Designing a Helical Minibinder for the UPF0102 Protein BF0706

On one strand of the UPF0102 protein BF0706, from Bacteroides fragilis, a phenylalanine forms part of a site where a binder can dock. A two-helix minibinder of 64 residues was modelled there and altered by mutation, each new design being made from the best one so far, the parent sequence. Every structure, and every gain, loss or lack of change described here, was computed rather than measured, and whether any of these designs really binds is unknown.

Target sequence: MAEHNLLGKAGEDAAVDYLERHDYVIRHRNWRKGHFELDIVAAKNGELIIVEVKTRSDTDFALPQDAVTPQKIRRTVIAADTYIKLFQIDEPVRFDIITVIGKTGNFRIEHIKEAFYPPLF
Starting binder sequence: SKEEEEFLKEMEELRDIALWIYRRNLKALKKRGDKEKIKKLDERFKNYLSKLLETIINFFKERQ

Modelled complex:
């Protein structure tokens, strides 16, 4: 329980560090309003980028059930819409996934840009 | 069938999400006057909808 929470937090820290090293500006982390949640809200090149962070250990395999479901995508889009209205964002929006693989101190990063336009089957 | 109904519902949700992203980004890019990015946005959206349609067609062909 506590070890799992530390891995998730360390994974999010790694994702933020990755984004900052690649010239993204971090607007919010763990933004919440009511039932809406966004892991990372970032900006780069005049775009607002909503980033979902997934953390896996080296022993976890990516399974079909680990795919981002349409329902999860919809919830994230609704949360993003709420954020956009609240902060009066006039930029185009992009939705990304970052998967952080491994252990603290030895993370690998997989960054999927425009993840909400996934290949269909 | 129930499986077919669930599949179509998921395809509708994906279409609605893509449409929301398209409408939002089109509005933002028009406000900026960014014609080149609007052209790319249109291309991406059309390509995605074509893939979505192809996925639906293939799903039913494989179930004959």
């Amino acid at each position: 329980m506590a070890e799992h929470n530390l891995l998730g937090k360390a994974g999010e820290d790694a994702a933020v560090d990755y984004l900052e090293r690649h010239d993204y500006v971090i607007r919010h982390r763990n933004w919440r309003k009511g039932h809406f949640e966004l892991d990372i809200v970032a900006a780069k090149n005049g775009e607002l980028i909503i980033v979902e962070v997934k953390t896996r250990s080296d022993t976890d395999f990516a399974l079909p059930q680990d795919a981002v479901t349409p329902q999860k995508i919809r919830r994230t889009v609704i949360a993003a819409d709420t954020y956009i209205k609240l902060f009066q964002i006039d930029e185009p929006v992009r939705f990304d996934i970052i998967t952080v693989i491994g252990k603290t101190g030895n993370f690998r990063i997989e960054h999927i840009k425009e993840a909400f336009y996934p290949p269909l089957f | 069938s129930k499986e077919e109904e669930e599949f179509l519902k998921e395809m509708e949700e994906l279409r609605d999400i893509a449409l929301w992203i398209y409408r939002r980004n089109l509005k933002a890019l028009k406000k900026r006057g960014d014609k080149e990015k609007i052209k790319k946005l249109d291309e991406r959206f059309k390509n995605y909808l074509s893939k979505l349609l192809e996925t639906i067609i293939n799903f039913f062909k494989e179930r004959q």

The phenylalanine is the target's F95. In the starting model, W20 and I21 on the binder's first helix packed on it. The surroundings were more polar: the target has R74 on a helix, D90 and E91 on one loop and E114 on another. Binder K31 formed a salt bridge with D90, and binder R44 with E114. The side chains of R24, N25 and R32 hydrogen-bonded to the target's backbone, while Y48 on the second helix packed on Y117 and L120.

The first design carried A28R. A28, toward the end of the binder's first helix, was a small side chain packed on the target's E91 and P92. Grafting A28R onto the parent sequence was predicted to loosen its grip on the target, so the mutation was not kept. R28 formed a salt bridge with D90 but no longer packed on E91 or P92. Since K31 already paired with D90, the added charge probably did not repay the lost packing.

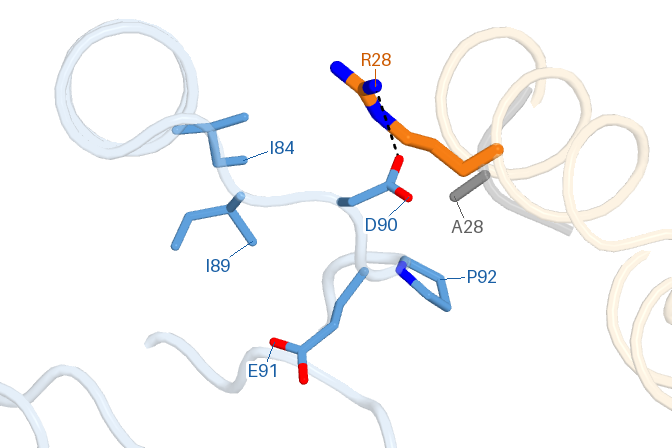
A28R, with the old side chain in gray, the new one in orange and the target's I84, I89, D90, E91 and P92 in blue. These views use one predicted model apiece and draw its polar contacts as dashes; some don't hold up in repeat predictions, and the text doesn't count them.

Another design tested E13R, on the same parent sequence. E13, in the first half of helix 1, made only slight contact with the target's P70. The complex between the target and the E13R variant was predicted to bind less tightly than the parent sequence, which again stayed unchanged. R13 lay close to the target's R74, and repulsion between the two positive charges is the likely reason.

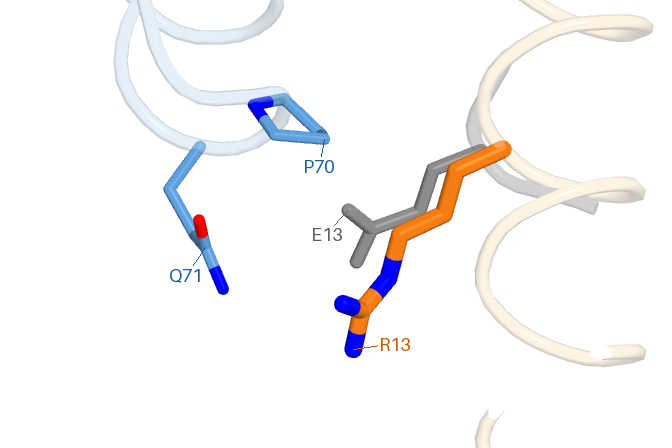
E13R, shown with the target's P70 and Q71.

The mutation I17A shortened a side chain in the middle of helix 1, where I17 had packed on the target's I73 and R74. As for I17A, the binder was predicted to end up binding better, and this design became the new parent sequence. A17 itself made only light contact with I73 and V77. Nearby, however, D16 now packed on R74, and R24 on D90 and V93. The smaller side chain may have let its neighbors settle closer to the target.

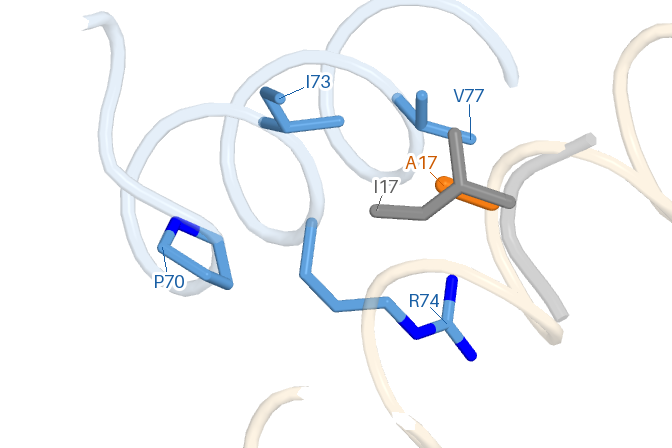
I17A, shown with the target's P70, I73, R74 and V77.

E62A lay near the end of the second helix, where E62 had no steady contact with the target. The binder bearing E62A was predicted to engage the target about as tightly as the parent sequence did, and the mutation was not carried forward. A62 made no steady contact either, which probably explains why so little changed.

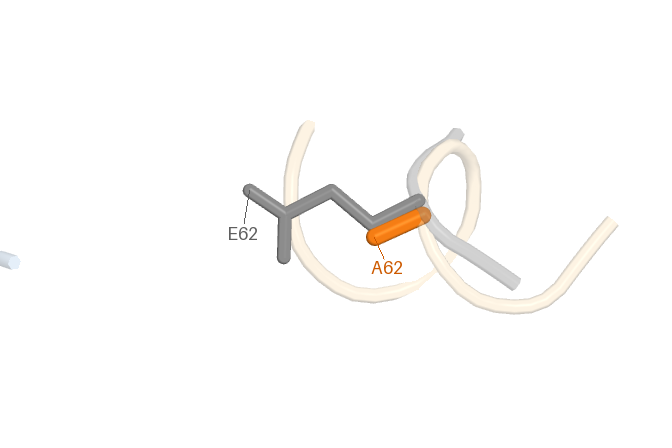
E62A, where no target residue is close enough to be drawn.

D16E lengthened an acidic side chain that packed on the target's R74. With D16E introduced, the predicted affinity of the binder for the target held roughly steady, and the parent sequence was retained. E16 still packed on R74 and also formed a salt bridge with it, while the backbone of A18 gained a hydrogen bond to Y117. The negative charge facing R74 was there before and after, which may be why the extra contacts counted for little.

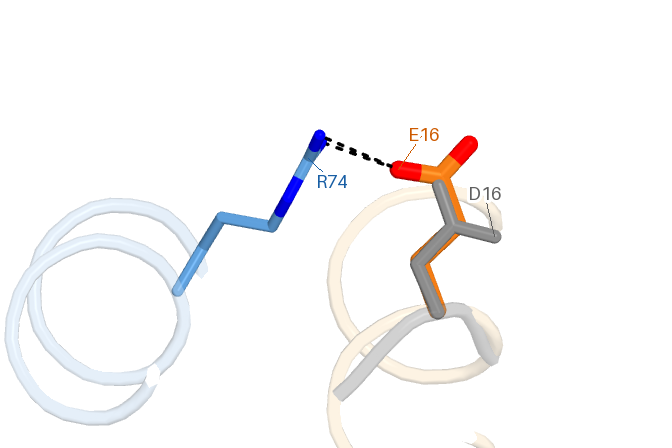
D16E, shown with the target's R74.

One design combined L29I, K51A and L52V. L29, on helix 1, packed on the target's P92; on helix 2, L52 packed on L120 and K51 just reached it. Grafting the three mutations onto the parent sequence was predicted to loosen its grip on the target, and none was kept. I29 only grazed P92, and neither A51 nor V52 held a steady contact, although I21 gained packing on V77. Lost nonpolar contact is a likely cause, but the three effects cannot be separated.

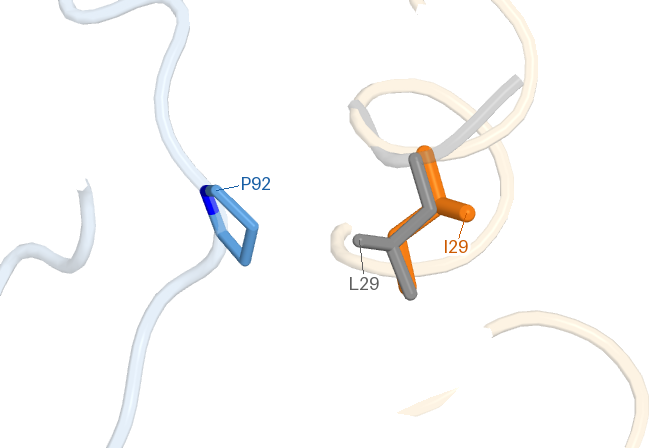
L29I, shown with the target's P92.

A design with four mutations carried E13P, L29A, F45W and L52V. E13 now packed on the target's P70, and its side chain hydrogen-bonded to the backbone of Q71. L29 packed on P92, L52 on L120, and F45, on helix 2, lightly touched Y117. The complex between the target and this variant was predicted to bind far less tightly than the parent sequence, which remained in place. The model gave no dependable placement, so no new contacts can be read from it. Proline disrupts helices, which may have contributed, but no single mutation can be blamed.

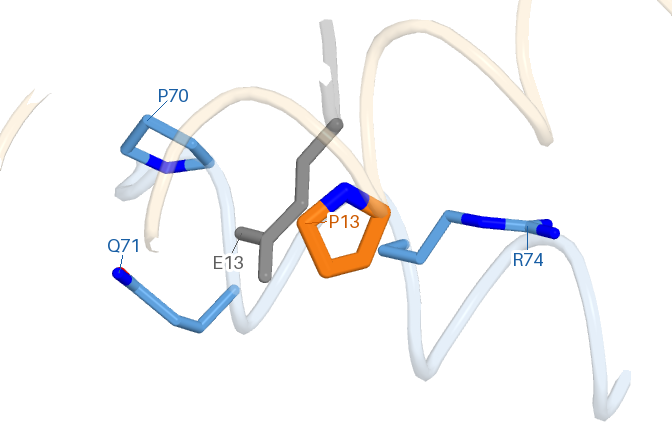
E13P, with the variant laid onto the earlier design's pose, near the target's P70, Q71 and R74.

E10D, D16E, A17K and L52M were introduced together. E10 had packed on the target's P70, D16 on R74 and L52 on L120, while A17 lightly touched I73 and V77. As for this combination, the binder was predicted to end up binding much worse, and the parent sequence stood. D10 and E16 had no steady contact, M52 only brushed F121, and K17 packed on V77. W20 also lost its packing on F95, and R24 its packing on V93. A charged lysine is a poor match for nonpolar V77, though its share of the loss is unknown.

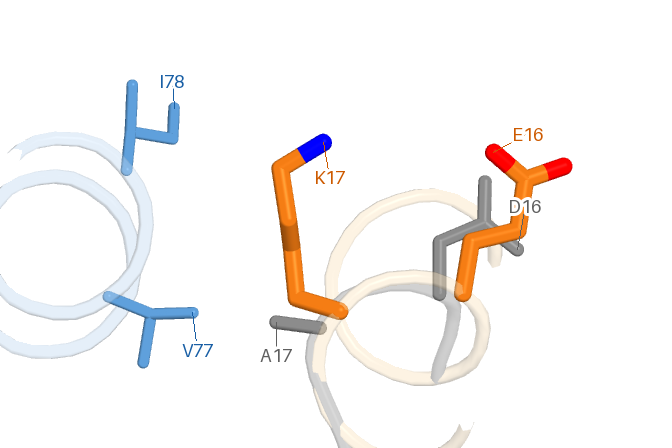
A17K and D16E, with the old binder laid onto the new pose, near the target's V77 and I78.

The next combination was L14K, A28H and L52F. L14, on helix 1, packed on the target's P70, A28 on E91 and P92, and L52 on L120. The binder bearing these mutations was predicted to engage the target far less tightly than the parent sequence did, and they were dropped. K14 packed on P70 and F121, and H28 kept its old contacts while adding packing and a hydrogen bond to D90. F52, however, had no steady contact, and D16 and R24 lost their packing on R74 and D90. Those losses may have outweighed the gains, but the cause cannot be assigned to one mutation.

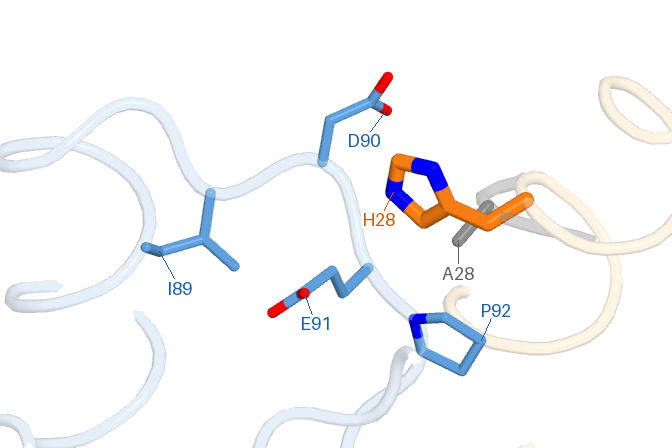
A28H, shown with the target's I89, D90, E91 and P92.

L14F, I21V and R32Y all fell on helix 1. L14 packed on the target's P70 and I21 on F95 and Y117, while R32 packed on P92 and hydrogen-bonded through its side chain to the backbone of G46. With the three introduced, the predicted affinity of the binder for the target fell, and the parent sequence was kept. F14 packed on P70, I73 and P118, and V21 kept its contacts. E13 gained a salt bridge with R74, but D16 no longer packed there, and Y32 only grazed D90. Losing R32's hydrogen bond is a plausible reason, though not an isolated one.

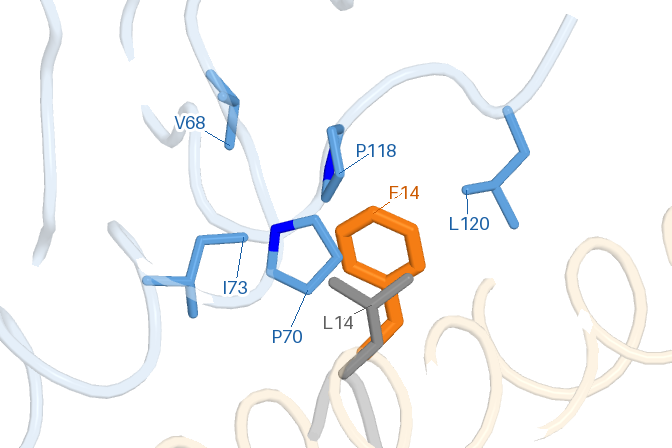
L14F, shown with the target's V68, P70, I73, P118 and L120.

W20M, I21V, N25I and R32I replaced four contact residues of helix 1. W20 packed on the target's V77, D81, I84 and F95 and hydrogen-bonded to D81. I21 packed on F95 and Y117; N25 and R32 packed on P92 and hydrogen-bonded to the backbone of V93 and G46, respectively. Grafting all four onto the parent sequence was predicted to loosen its grip on the target severely, and it was left unaltered. No trustworthy pose emerged. The set removed a large aromatic ring and two polar side chains, a likely but shared cause.

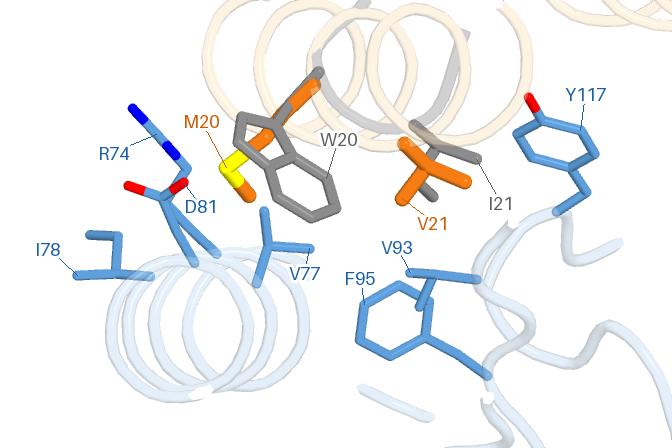
W20M and I21V, with the variant laid onto the earlier design's pose, near the target's R74, V77, I78, D81, V93, F95 and Y117.

E13D, A28R and L29Y came together in one design. E13 packed on the target's P70 and hydrogen-bonded to the backbone of Q71, A28 packed on E91 and P92, and L29 packed on P92. The complex between the target and this variant was predicted to bind more tightly than the parent sequence, and it became the new one. D13 packed on P70 and R74. R28 formed a salt bridge with D90 while packing on D90, E91 and P92, contacts it had partly lacked when tested alone. Y29 kept P92 and hydrogen-bonded to E47, which also gained a salt bridge from K37, though R24 lost D90. Better-matched polar contacts probably helped, but the credit is shared.

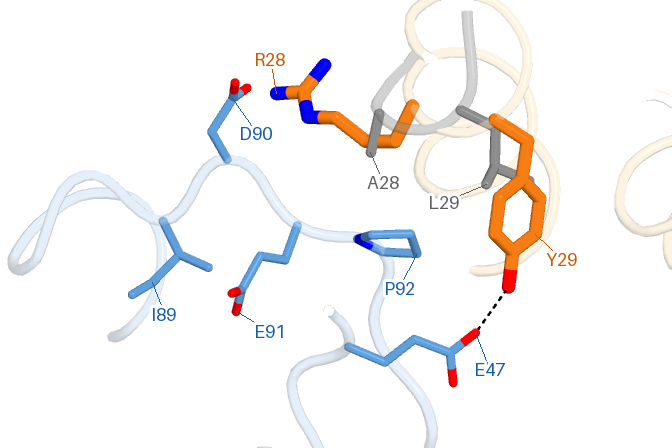
A28R and L29Y, shown with the target's E47, I89, D90, E91 and P92.

Y29I, Y48F and K51T were then made together. Y29 hydrogen-bonded to the target's E47 and packed on P92, Y48 packed on Y117, P118 and L120, and K51 lightly touched L120. As for this trio, the binder was predicted to end up binding much worse, and the parent sequence was retained. The model again lacked a reliable pose. Isoleucine cannot hydrogen-bond to E47 through its side chain, which may be part of the reason.

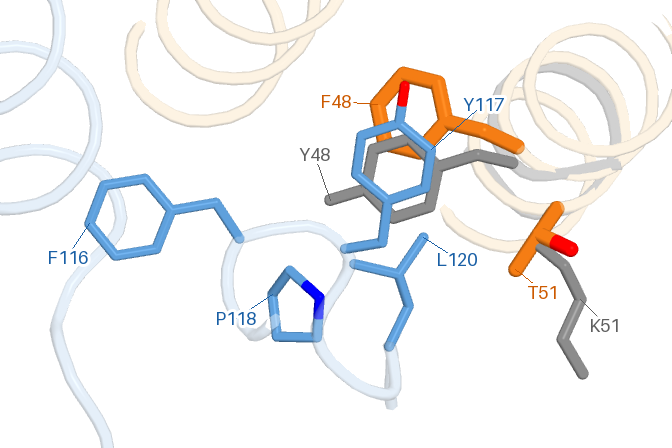
Y48F and K51T, with the variant laid onto the earlier design's pose, near the target's F116, Y117, P118 and L120.

F45K changed a single residue on helix 2, one that only brushed the target's Y117. The binder bearing F45K was predicted to engage the target far less tightly than the parent sequence did, and the mutation was rejected. The binder shifted on the surface, and K45 had no steady contact. E10 gained salt bridges with R74 and R75, and M11 packed on R74, but E10 and D13 lost P70, and D13 also lost R74. These contacts do not fully explain so large a drop; exchanging a large nonpolar side chain for a charged one may have unsettled the binder.

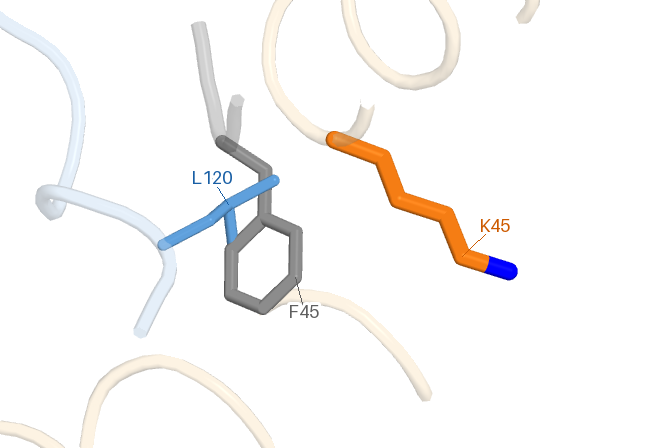
F45K, with the old binder laid onto the new pose, near the target's L120.

I21F enlarged the side chain that packed on the target's F95. With I21F introduced, the predicted affinity of the binder for the target fell, and the parent sequence held its place. F21 packed on V93, F95 and F116, D13 formed a salt bridge with R74, W20 hydrogen-bonded to D81, and Y48 packed on F121. In exchange, W20 lost F95, D13 lost P70, and D16 lost R74. The bulkier ring probably crowded W20 away from F95.

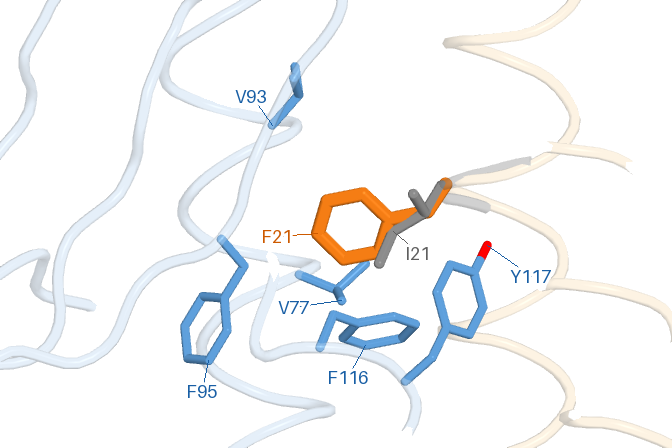
I21F, shown with the target's V77, V93, F95, F116 and Y117.

I21Q placed a polar side chain at the same position, where I21 packed on F95. Grafting I21Q onto the parent sequence was predicted to improve its grip on the target, and the result became the new parent sequence. Q21 packed on F95 and Y117, and its side chain hydrogen-bonded to the backbone of F116. L14 now packed on P118, W20 hydrogen-bonded to D81, and Y48 hydrogen-bonded to the backbone of P118. Glutamine's ability to pack and hydrogen-bond at once is the likely advantage.

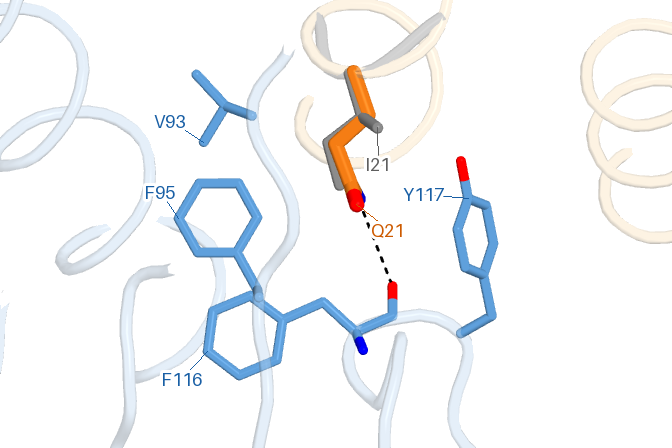
I21Q, shown with the target's V93, F95, F116 and Y117.

Another design joined L19I, R24T, K46F and E62A. R24 packed on the target's I84 and hydrogen-bonded to the backbone of I89 and E91; L19, K46 and E62 had no steady contact. The complex between the target and this variant was predicted to bind more tightly than the parent sequence, and all four mutations were carried forward. T24 only grazed I84 and V93, and the other three new residues still had no steady contact. R28 now hydrogen-bonded to the backbone of I89 and E91, though it gave up its salt bridge with D90. W20 added packing on A80, while A18 lost Y117. R28 may have made R24 dispensable, but the gain cannot be credited to any one mutation.

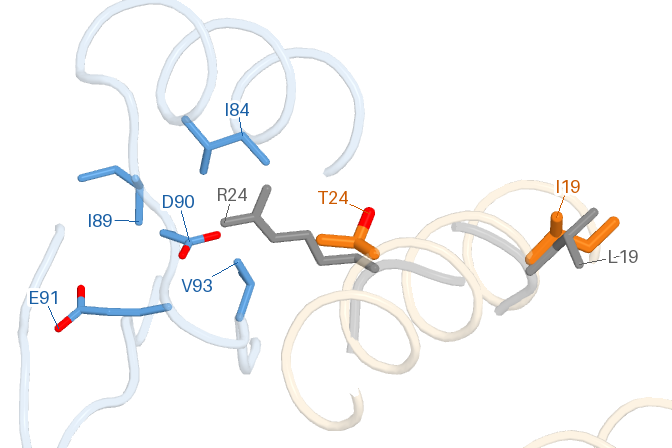
R24T and L19I, shown with the target's I84, I89, D90, E91 and V93.

This was the best design overall, predicted to bind far more tightly than the starting one.

Final binder sequence: SKEEEEFLKEMEDLRDAAIWQYRTNLKRYKKRGDKEKIKKLDERFFNYLSKLLETIINFFKARQ

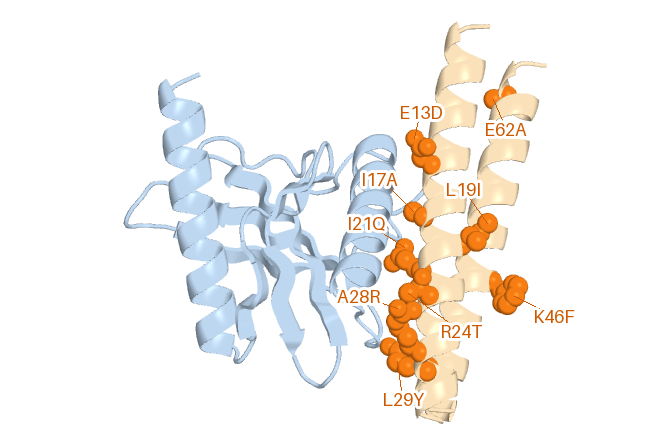
The whole final complex, with the target in pale blue, the binder in pale orange and the side chains that differ from the start as orange spheres.

The predictions favor a first helix centered on W20, a large aromatic residue packed among V77, D81 and F95. Beside it, position 21 favors glutamine, which packs and hydrogen-bonds; phenylalanine there was predicted to be worse. Position 17 favors a small alanine. Near the target's R74, acidic residues at 13 and 16 suit the site, and a positive charge at 13 is best avoided.

Farther along, N25 and R32 reach the target's backbone with polar side chains, although their replacements were tested only in company. Tyrosine at 29 and arginine at 28 fit the acidic loop region in the final design, but arginine at 28 did not help by itself in the starting sequence. K31, K37 and R44 supply positive charge to D90, E47 and E114.

On the second helix, Y48 and L52 cover Y117, P118 and L120. Every replacement of L52 came in a combination predicted to be worse, so keeping leucine is the cautious choice. F45 should not become lysine, despite its slight contact. Proline within the first helix also looks unwise, though it was never tested alone.